# Shaping a Minibinder for Campylobacter ZapA

How can a small helical protein cover an oily surface while satisfying the charges around it? The target, the cell division protein ZapA from Campylobacter, poses this problem with a site where helices and strands display aliphatic and aromatic side chains among charged groups. Every structure here is predicted and every binding outcome is inferred from those structures, with nothing measured.

Target sequence: MTEIVLSITAKANKDYTVKLDDSFAEAFERDLERLLDGKKQFEVKDLLHAFMQKCHEYYEQETRINSLLGNIGSIAQSLDGKYKE

Starting binder: SREALLNQAIQVLTDMISFLESAIREYEADPNASPEDLKFKKNLANVIQFLRQILRDDRDEGLPDNEEEKALLRRFIAYAQMFHQSLKRRFS

Modelled complex:
Amino acid sequence: MTEIVLSITAKANKDYTVKLDDSFAEAFERDLERLLDGKKQFEVKDLLHAFMQKCHEYYEQETRINSLLGNIGSIAQSLDGKYKE
Amino acid sequence: SREALLNQAIQVLTDMISFLESAIREYEADPNASPEDLKFKKNLANVIQFLRQILRDDRDEGLPDNEEEKALLRRFIAYAQMFHQSLKRRFS
Repeated sequence: MTEIVLSITAKANKDYTVKLDDSFAEAFERDLERLLDGKKQFEVKDLLHAFMQKCHEYYEQETRINSLLGNIGSIAQSLDGKYKE
Repeated sequence: SREALLNQAIQVLTDMISFLESAIREYEADPNASPEDLKFKKNLANVIQFLRQILRDDRDEGLPDNEEEKALLRRFIAYAQMFHQSLKRRFS
């Protein structure tokens, strides 16, 4: 279990803590570093931008996976039809 | 207004947390459930709760309206709603 502390610069120096499993925490910190351009202190608006970017990336990944699964399904239907003859 | 948009954003995150918590309860009752899926749901819920708390604090500060920030909040709400639907597709 890893505790991640985030400091919001524009908010009376308030620190926020989130507890995450070690592997999830590692990925989360890597994403934060990437999405926040390595900033150690940031504003709420920076987090909103990072969240939206991650949501967009997730949606595009979901769309790509669903497209691939549809292609596999079409191949499976073609093979199944072949056996019915 | 900024406060109304923050309340709306907070509500979308709250609905997402409720969905994840319900999914966690169902998953804990399922002997065939993947431990990795359970861990993902729990970790994601913690991240969304953390973000919601940041927005609650931002709302409670009562900062004046700013058209740029309101536009950002409208976009955030749209992306959060989209993400919530993606979670429903993945975990339903």

The binder meets ZapA through helices 2 and 3. Each trial mutates the working design, the best binder so far, and mutations are carried forward only when predicted binding becomes stronger. Residues belong to the binder unless marked as the target's.

## Trial 1

Problem: What does phenylalanine in place of Asn43 do in helix 2?

Solution: Predicted binding is about the same. The ring keeps contact with target Leu20 and Phe24 and reaches target Phe28, but gives up asparagine's hydrogen bonds to target Asp21. Added nonpolar contact may offset the polar loss.

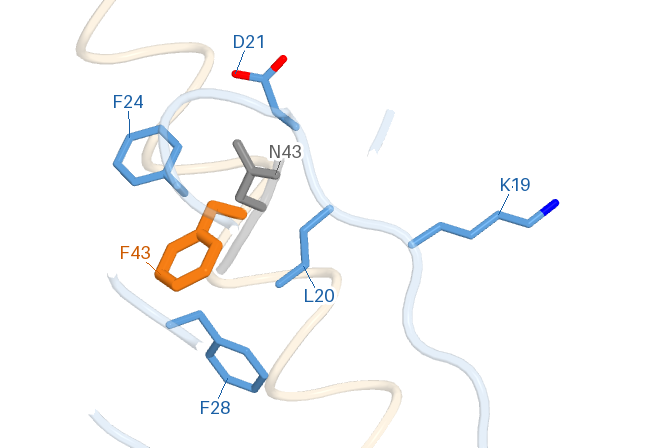
Phenylalanine (orange) in place of Asn43 (gray), with target Leu20, Asp21, Phe24 and Phe28 (blue). Each close-up shows one of several predicted models, with close polar atoms joined by dashes; the text follows the consensus of the predictions, so the two can differ.

## Trial 2

Problem: What follows from isoleucine in place of Leu44, histidine in place of Leu72, asparagine in place of Phe83 and lysine in place of Arg90?

Solution: Predicted binding is far weaker, and the binder cannot be placed reliably. In the working design, Leu72 rests against target Leu48 and Met52, and Phe83 against target Cys55 and Tyr58. Making both helix 3 residues polar plausibly spoils that packing, although no mutation can be blamed individually.

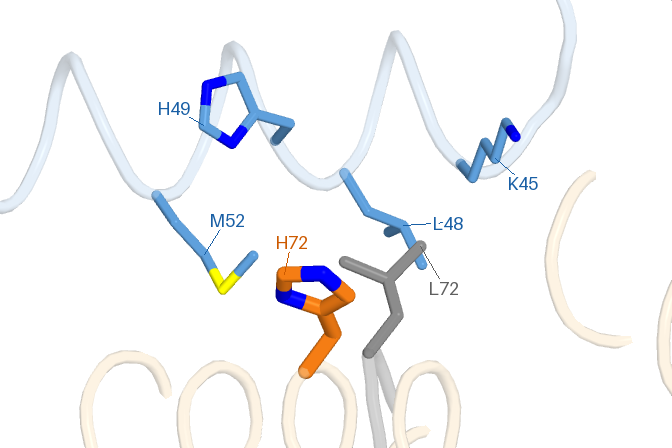
Histidine in place of Leu72, with target Lys45, Leu48, His49 and Met52.

## Trial 3

Problem: Does isoleucine in place of Leu55, in helix 2, matter?

Solution: Predicted binding hardly moves. Leucine grazes target Val44 and Leu48, while isoleucine settles against the latter. Either nonpolar shape seems acceptable.

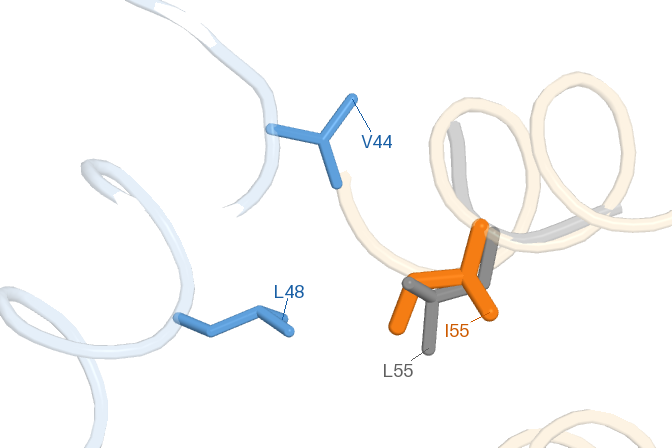
Isoleucine in place of Leu55, with target Val44 and Leu48.

## Trial 4

Problem: How does helix 2 respond to lysine in place of Ile54?

Solution: Predicted binding is weaker. Lysine retains contact with target Tyr16 and Val44 and adds target Ile8, but brings a charge among largely nonpolar neighbours. Drawing that charge away from water probably costs more than the added contact returns.

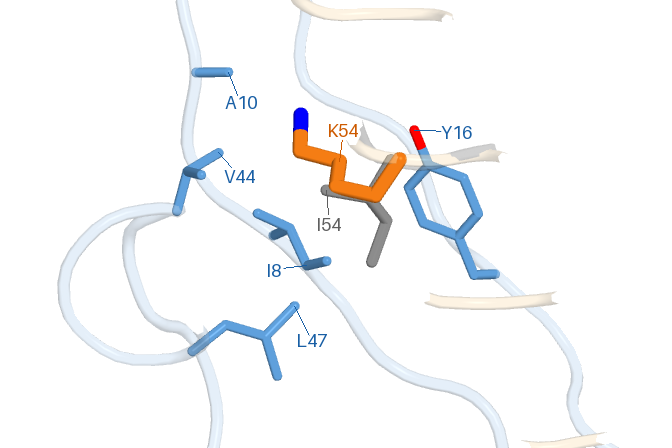
Lysine in place of Ile54, with target Ile8, Tyr16 and Val44.

## Trial 5

Problem: What about asparagine in place of Lys39, earlier in that helix?

Solution: Predicted binding stays level. A glancing contact with target Asp21 becomes a hydrogen bond, which may gain little because water offers similar bonds.

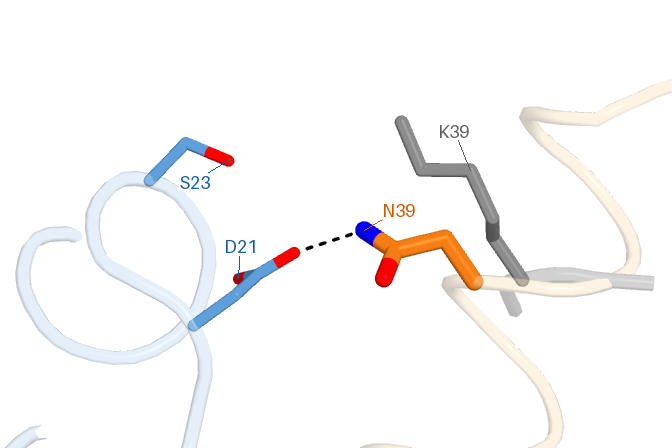
Asparagine in place of Lys39, with target Asp21 and Ser23.

## Trial 6

Problem: What happens with isoleucine in place of Arg75 in helix 3?

Solution: Little changes in predicted binding. Both side chains lie against target Met52, suggesting that arginine's carbon chain matters more here than its charge.

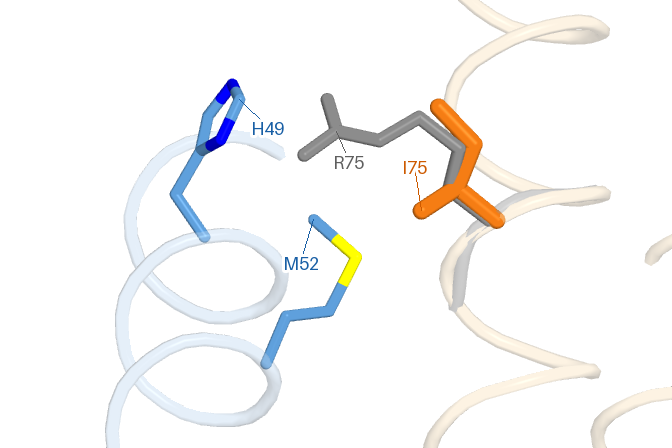
Isoleucine in place of Arg75, with target His49 and Met52.

## Trial 7

Problem: How does tyrosine in place of Ala80 fare in helix 3?

Solution: It weakens predicted binding. Tyrosine keeps alanine's contact with target Phe51, hydrogen bonds to that residue's backbone and reaches target Cys55. However, Phe76 loses target Phe51 and Met82 loses target Cys55, so the ring appears to crowd its neighbours.

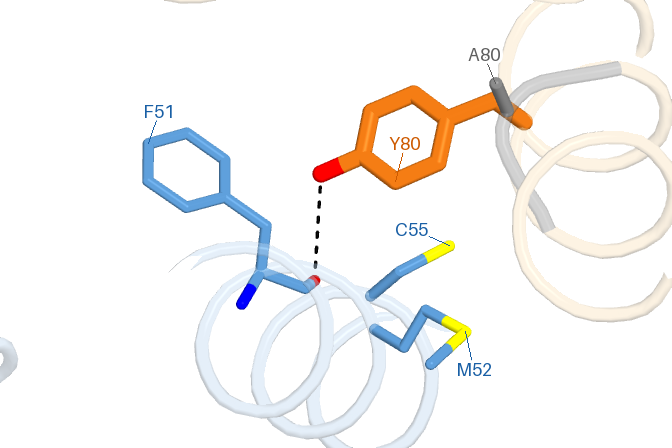
Tyrosine in place of Ala80, with target Phe51, Met52 and Cys55.

## Trial 8

Problem: What comes of histidine in place of Asn43, glutamine in place of Phe50, aspartate in place of Leu51 and isoleucine in place of Leu72?

Solution: Predicted binding is much weaker, and the binder sits differently. Position 50 loses the target strands, position 51 leaves target Phe51 for target Leu68 and Asn71, and Ile72 meets target Ile65 and Leu69. Polar groups on the oily face of helix 2 may disfavor the original pose, but the mutations' effects cannot be separated.

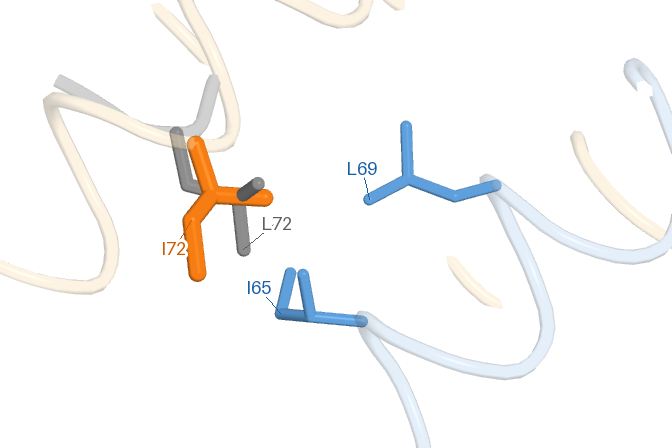
Isoleucine in place of Leu72, with target Ile65 and Leu69 and the earlier binder laid onto the variant's pose.

## Trial 9

Problem: Does lysine in place of Arg89, late in helix 3, make a difference?

Solution: Yes, predicted binding is weaker. Arginine forms a salt bridge with target Glu62, whereas lysine finds no lasting partner, and Met82 and Ser86 lose packing too. The charge is unchanged, so arginine's reach and broad hydrogen-bonding tip probably matter.

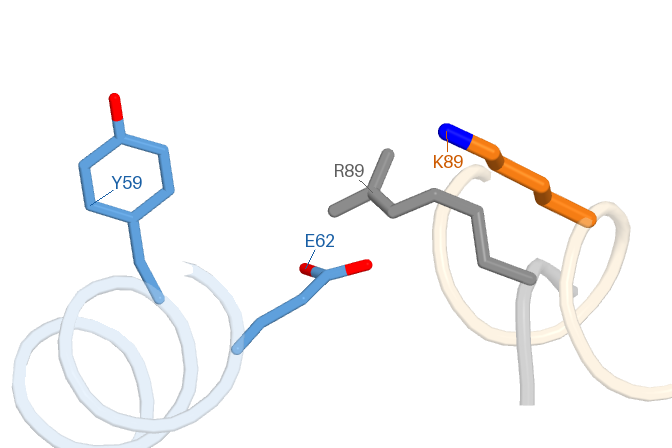
Lysine in place of Arg89, with target Tyr59 and Glu62.

## Trial 10

Problem: And tryptophan in place of Phe83, in the same helix?

Solution: The result is weaker predicted binding. Tryptophan keeps target Cys55 but trades target Tyr58 for target Phe51, while Met82 loses target Cys55. The larger ring seems to fit this stretch less well.

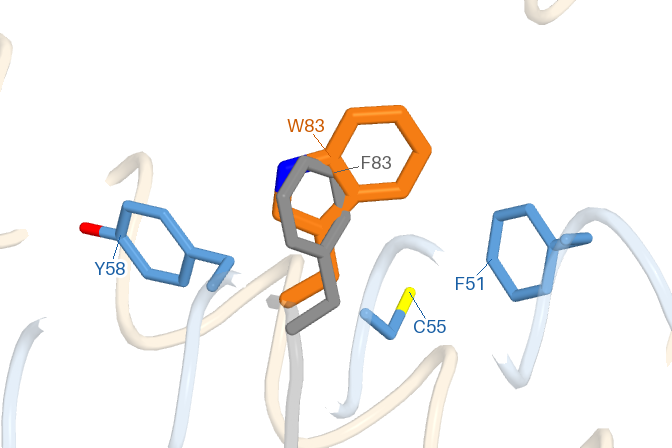
Tryptophan in place of Phe83, with target Phe51, Cys55 and Tyr58.

## Trial 11

Problem: What does isoleucine in place of Leu44, in helix 2, do alone?

Solution: Predicted binding is essentially unchanged, although a light touch on target Phe24 becomes fuller packing. This points to the other mutations as the likely trouble in trial 2.

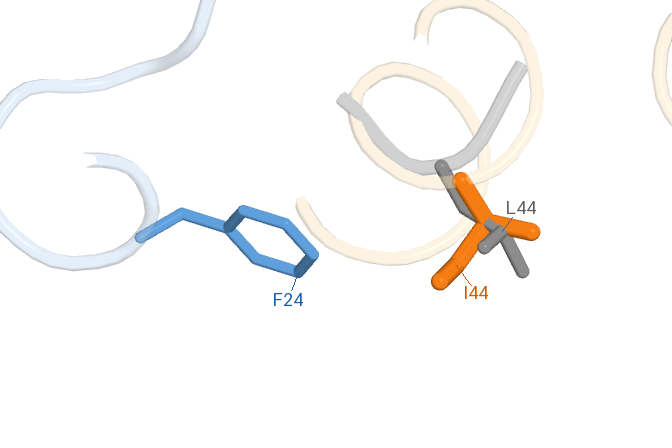
Isoleucine in place of Leu44, with target Phe24.

## Trial 12

Problem: What follows from tyrosine in place of Glu36, isoleucine in place of Val47, tyrosine in place of Asp58 and glutamate in place of Leu63?

Solution: Predicted binding is stronger, and all four mutations enter the working design. In helix 2, Ile47 meets target Leu20 and Phe28 as valine does, while Tyr36 has no persistent contact. Binder Tyr58 stays against target Val44 but gives up aspartate's salt bridge to target Lys11, which Glu63 now brushes from the loop. Larger side chains at 47 and 58 may cover nonpolar surface better, though the credit belongs to the set.

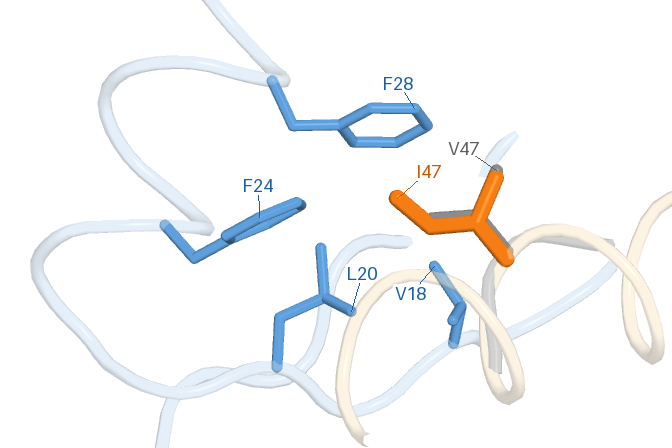
Isoleucine in place of Val47, with target Val18, Leu20, Phe24 and Phe28.

## Trial 13

Problem: How does helix 3 take leucine in place of Phe76?

Solution: Predicted binding is comparable, so Phe76 stays. Both residues contact target Leu48, Phe51 and Met52, suggesting that nonpolar bulk suffices without an aromatic ring.

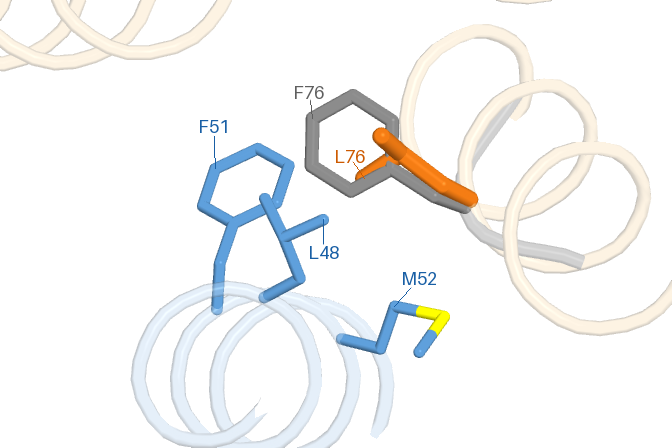
Leucine in place of Phe76, with target Leu48, Phe51 and Met52.

## Trial 14

Problem: What happens with glutamate in place of Gln53, leucine in place of binder Tyr58, leucine in place of Glu63 and tryptophan in place of Tyr79?

Solution: Predicted binding becomes far weaker, with no dependable arrangement of the complex. In the working design, Tyr79 lies against target Met52, Cys55 and His56, and binder Tyr58 against target Val44, while the other two positions are peripheral. Tryptophan might be too bulky, but there are no reliable new contacts to confirm this.

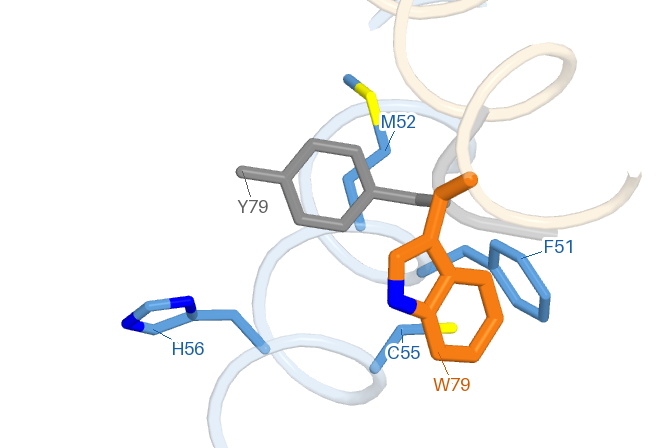
Tryptophan in place of Tyr79, laid onto the earlier design's pose, with target Met52, Cys55 and His56.

## Trial 15

Problem: What about isoleucine in place of Gln53, valine in place of Leu55, isoleucine in place of Glu63 and asparagine in place of Tyr79?

Solution: Predicted binding is again much weaker, and the binder's placement is uncertain. Asparagine lacks the broad ring that Tyr79 lays on target Met52, Cys55 and His56. That loss is a plausible cause, but this trial and the previous one also both alter positions 53 and 63.

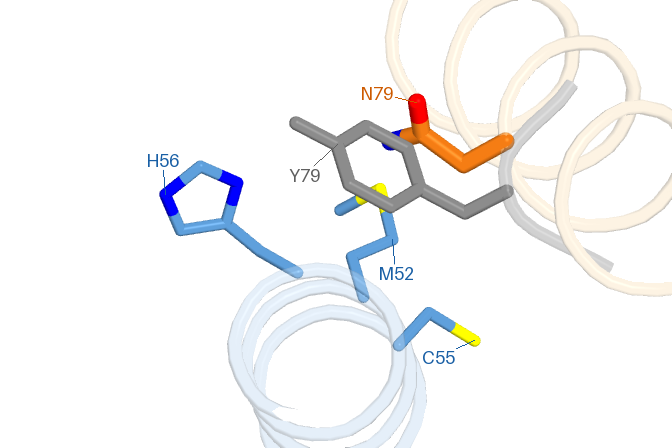
Asparagine in place of Tyr79, with target Met52, Cys55 and His56.

## Trial 16

Problem: What does arginine in place of Leu55 do in helix 2?

Solution: It makes predicted binding far weaker, leaving no trustworthy pose. Leucine only skims target Val44 and Leu48, and isoleucine is tolerated in trial 3. A long, charged side chain may be incompatible with these oily surroundings or may disturb the binder's own fold.

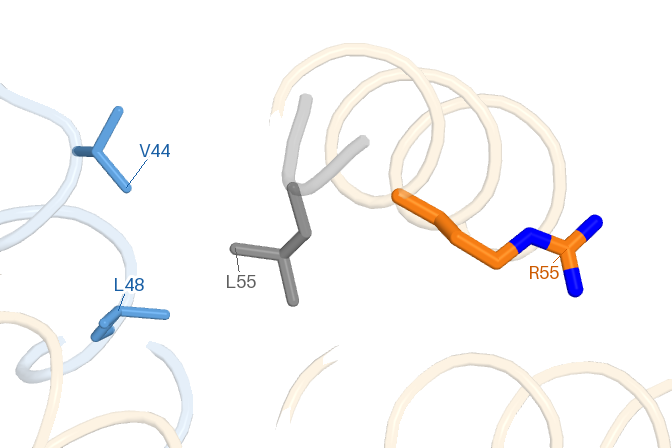
Arginine in place of Leu55, laid onto the earlier design's pose, with target Val44 and Leu48.

## Trial 17

Problem: How does aspartate in place of Ser86 fare in helix 3?

Solution: Predicted binding weakens. Serine's hydrogen bond to target Glu62 gives way to one with target Tyr58, while Phe83 loses that tyrosine and Met82 loses target Cys55. Repulsion between aspartate and target Glu62 may unsettle the region.

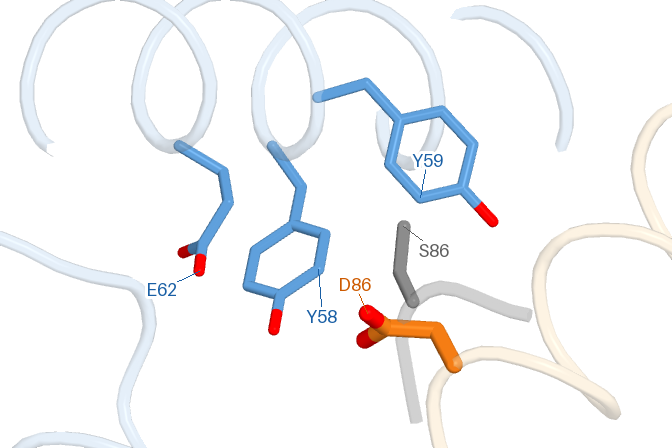
Aspartate in place of Ser86, with target Tyr58, Tyr59 and Glu62.

## Trial 18

Problem: What does valine in place of Phe50 do in helix 2?

Solution: Predicted binding is stronger, and the mutation is kept. Phenylalanine spans target Leu6, Tyr16, Thr17 and Val18, of which valine retains only Val18. However, Leu51 gains target Leu47 and Ile54 gains target Ile8, so the smaller residue may let its neighbours seat better.

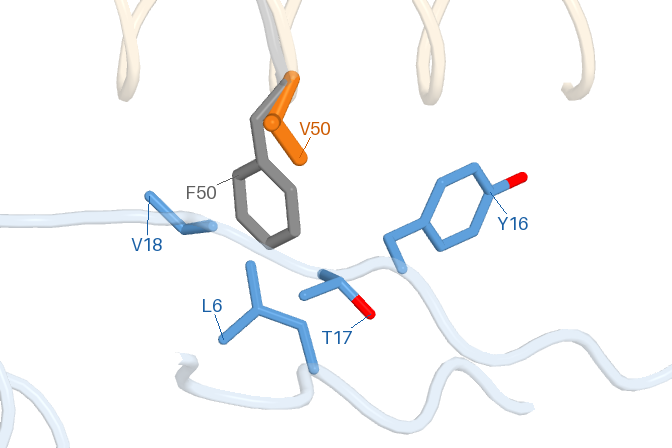
Valine in place of Phe50, with target Leu6, Tyr16, Thr17 and Val18.

## What ZapA wants from a binder

The best design combines the mutations of trials 12 and 18. Its predicted binding is far stronger than the starting binder's, and its interface is modelled with confidence.

Final binder: SREALLNQAIQVLTDMISFLESAIREYEADPNASPYDLKFKKNLANIIQVLRQILRDYRDEGEPDNEEEKALLRRFIAYAQMFHQSLKRRFS

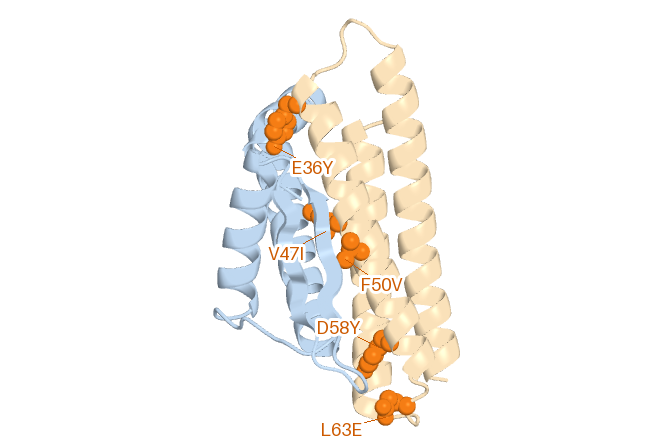
The final complex, with the target pale blue, the binder pale orange and side chains that differ from the start as orange spheres.

Along helix 2, the predictions favor moderately sized nonpolar side chains. Ile47 covers target Leu20 and Phe28, Val50 meets target Val18, Leu51 meets target Leu47 and Phe51, and Ile54 reaches target Ile8 and Tyr16. Rings flank this strip, with Tyr36 now joining Phe40 on target Phe24 and binder Tyr58 on target Val44. Asn43 hydrogen bonds to target Asp21, though phenylalanine serves about as well, and Asp57 pairs with target Lys14.

Along helix 3, they favor nonpolar packing from Leu72 and either phenylalanine or leucine at 76, with Tyr79 on target Met52, Cys55 and His56. Small Ala80 and aromatic Phe83 fare better than the larger residues tried. Target Glu62 is best served by Ser86 and Arg89, where lysine is no equal substitute.

The predictions argue against positive charge at 54 or 55, negative charge at 86 and, less certainly, polar replacements across the packing face. Above all, they favor side chains that leave their neighbours well seated, even when those side chains touch less of the target themselves.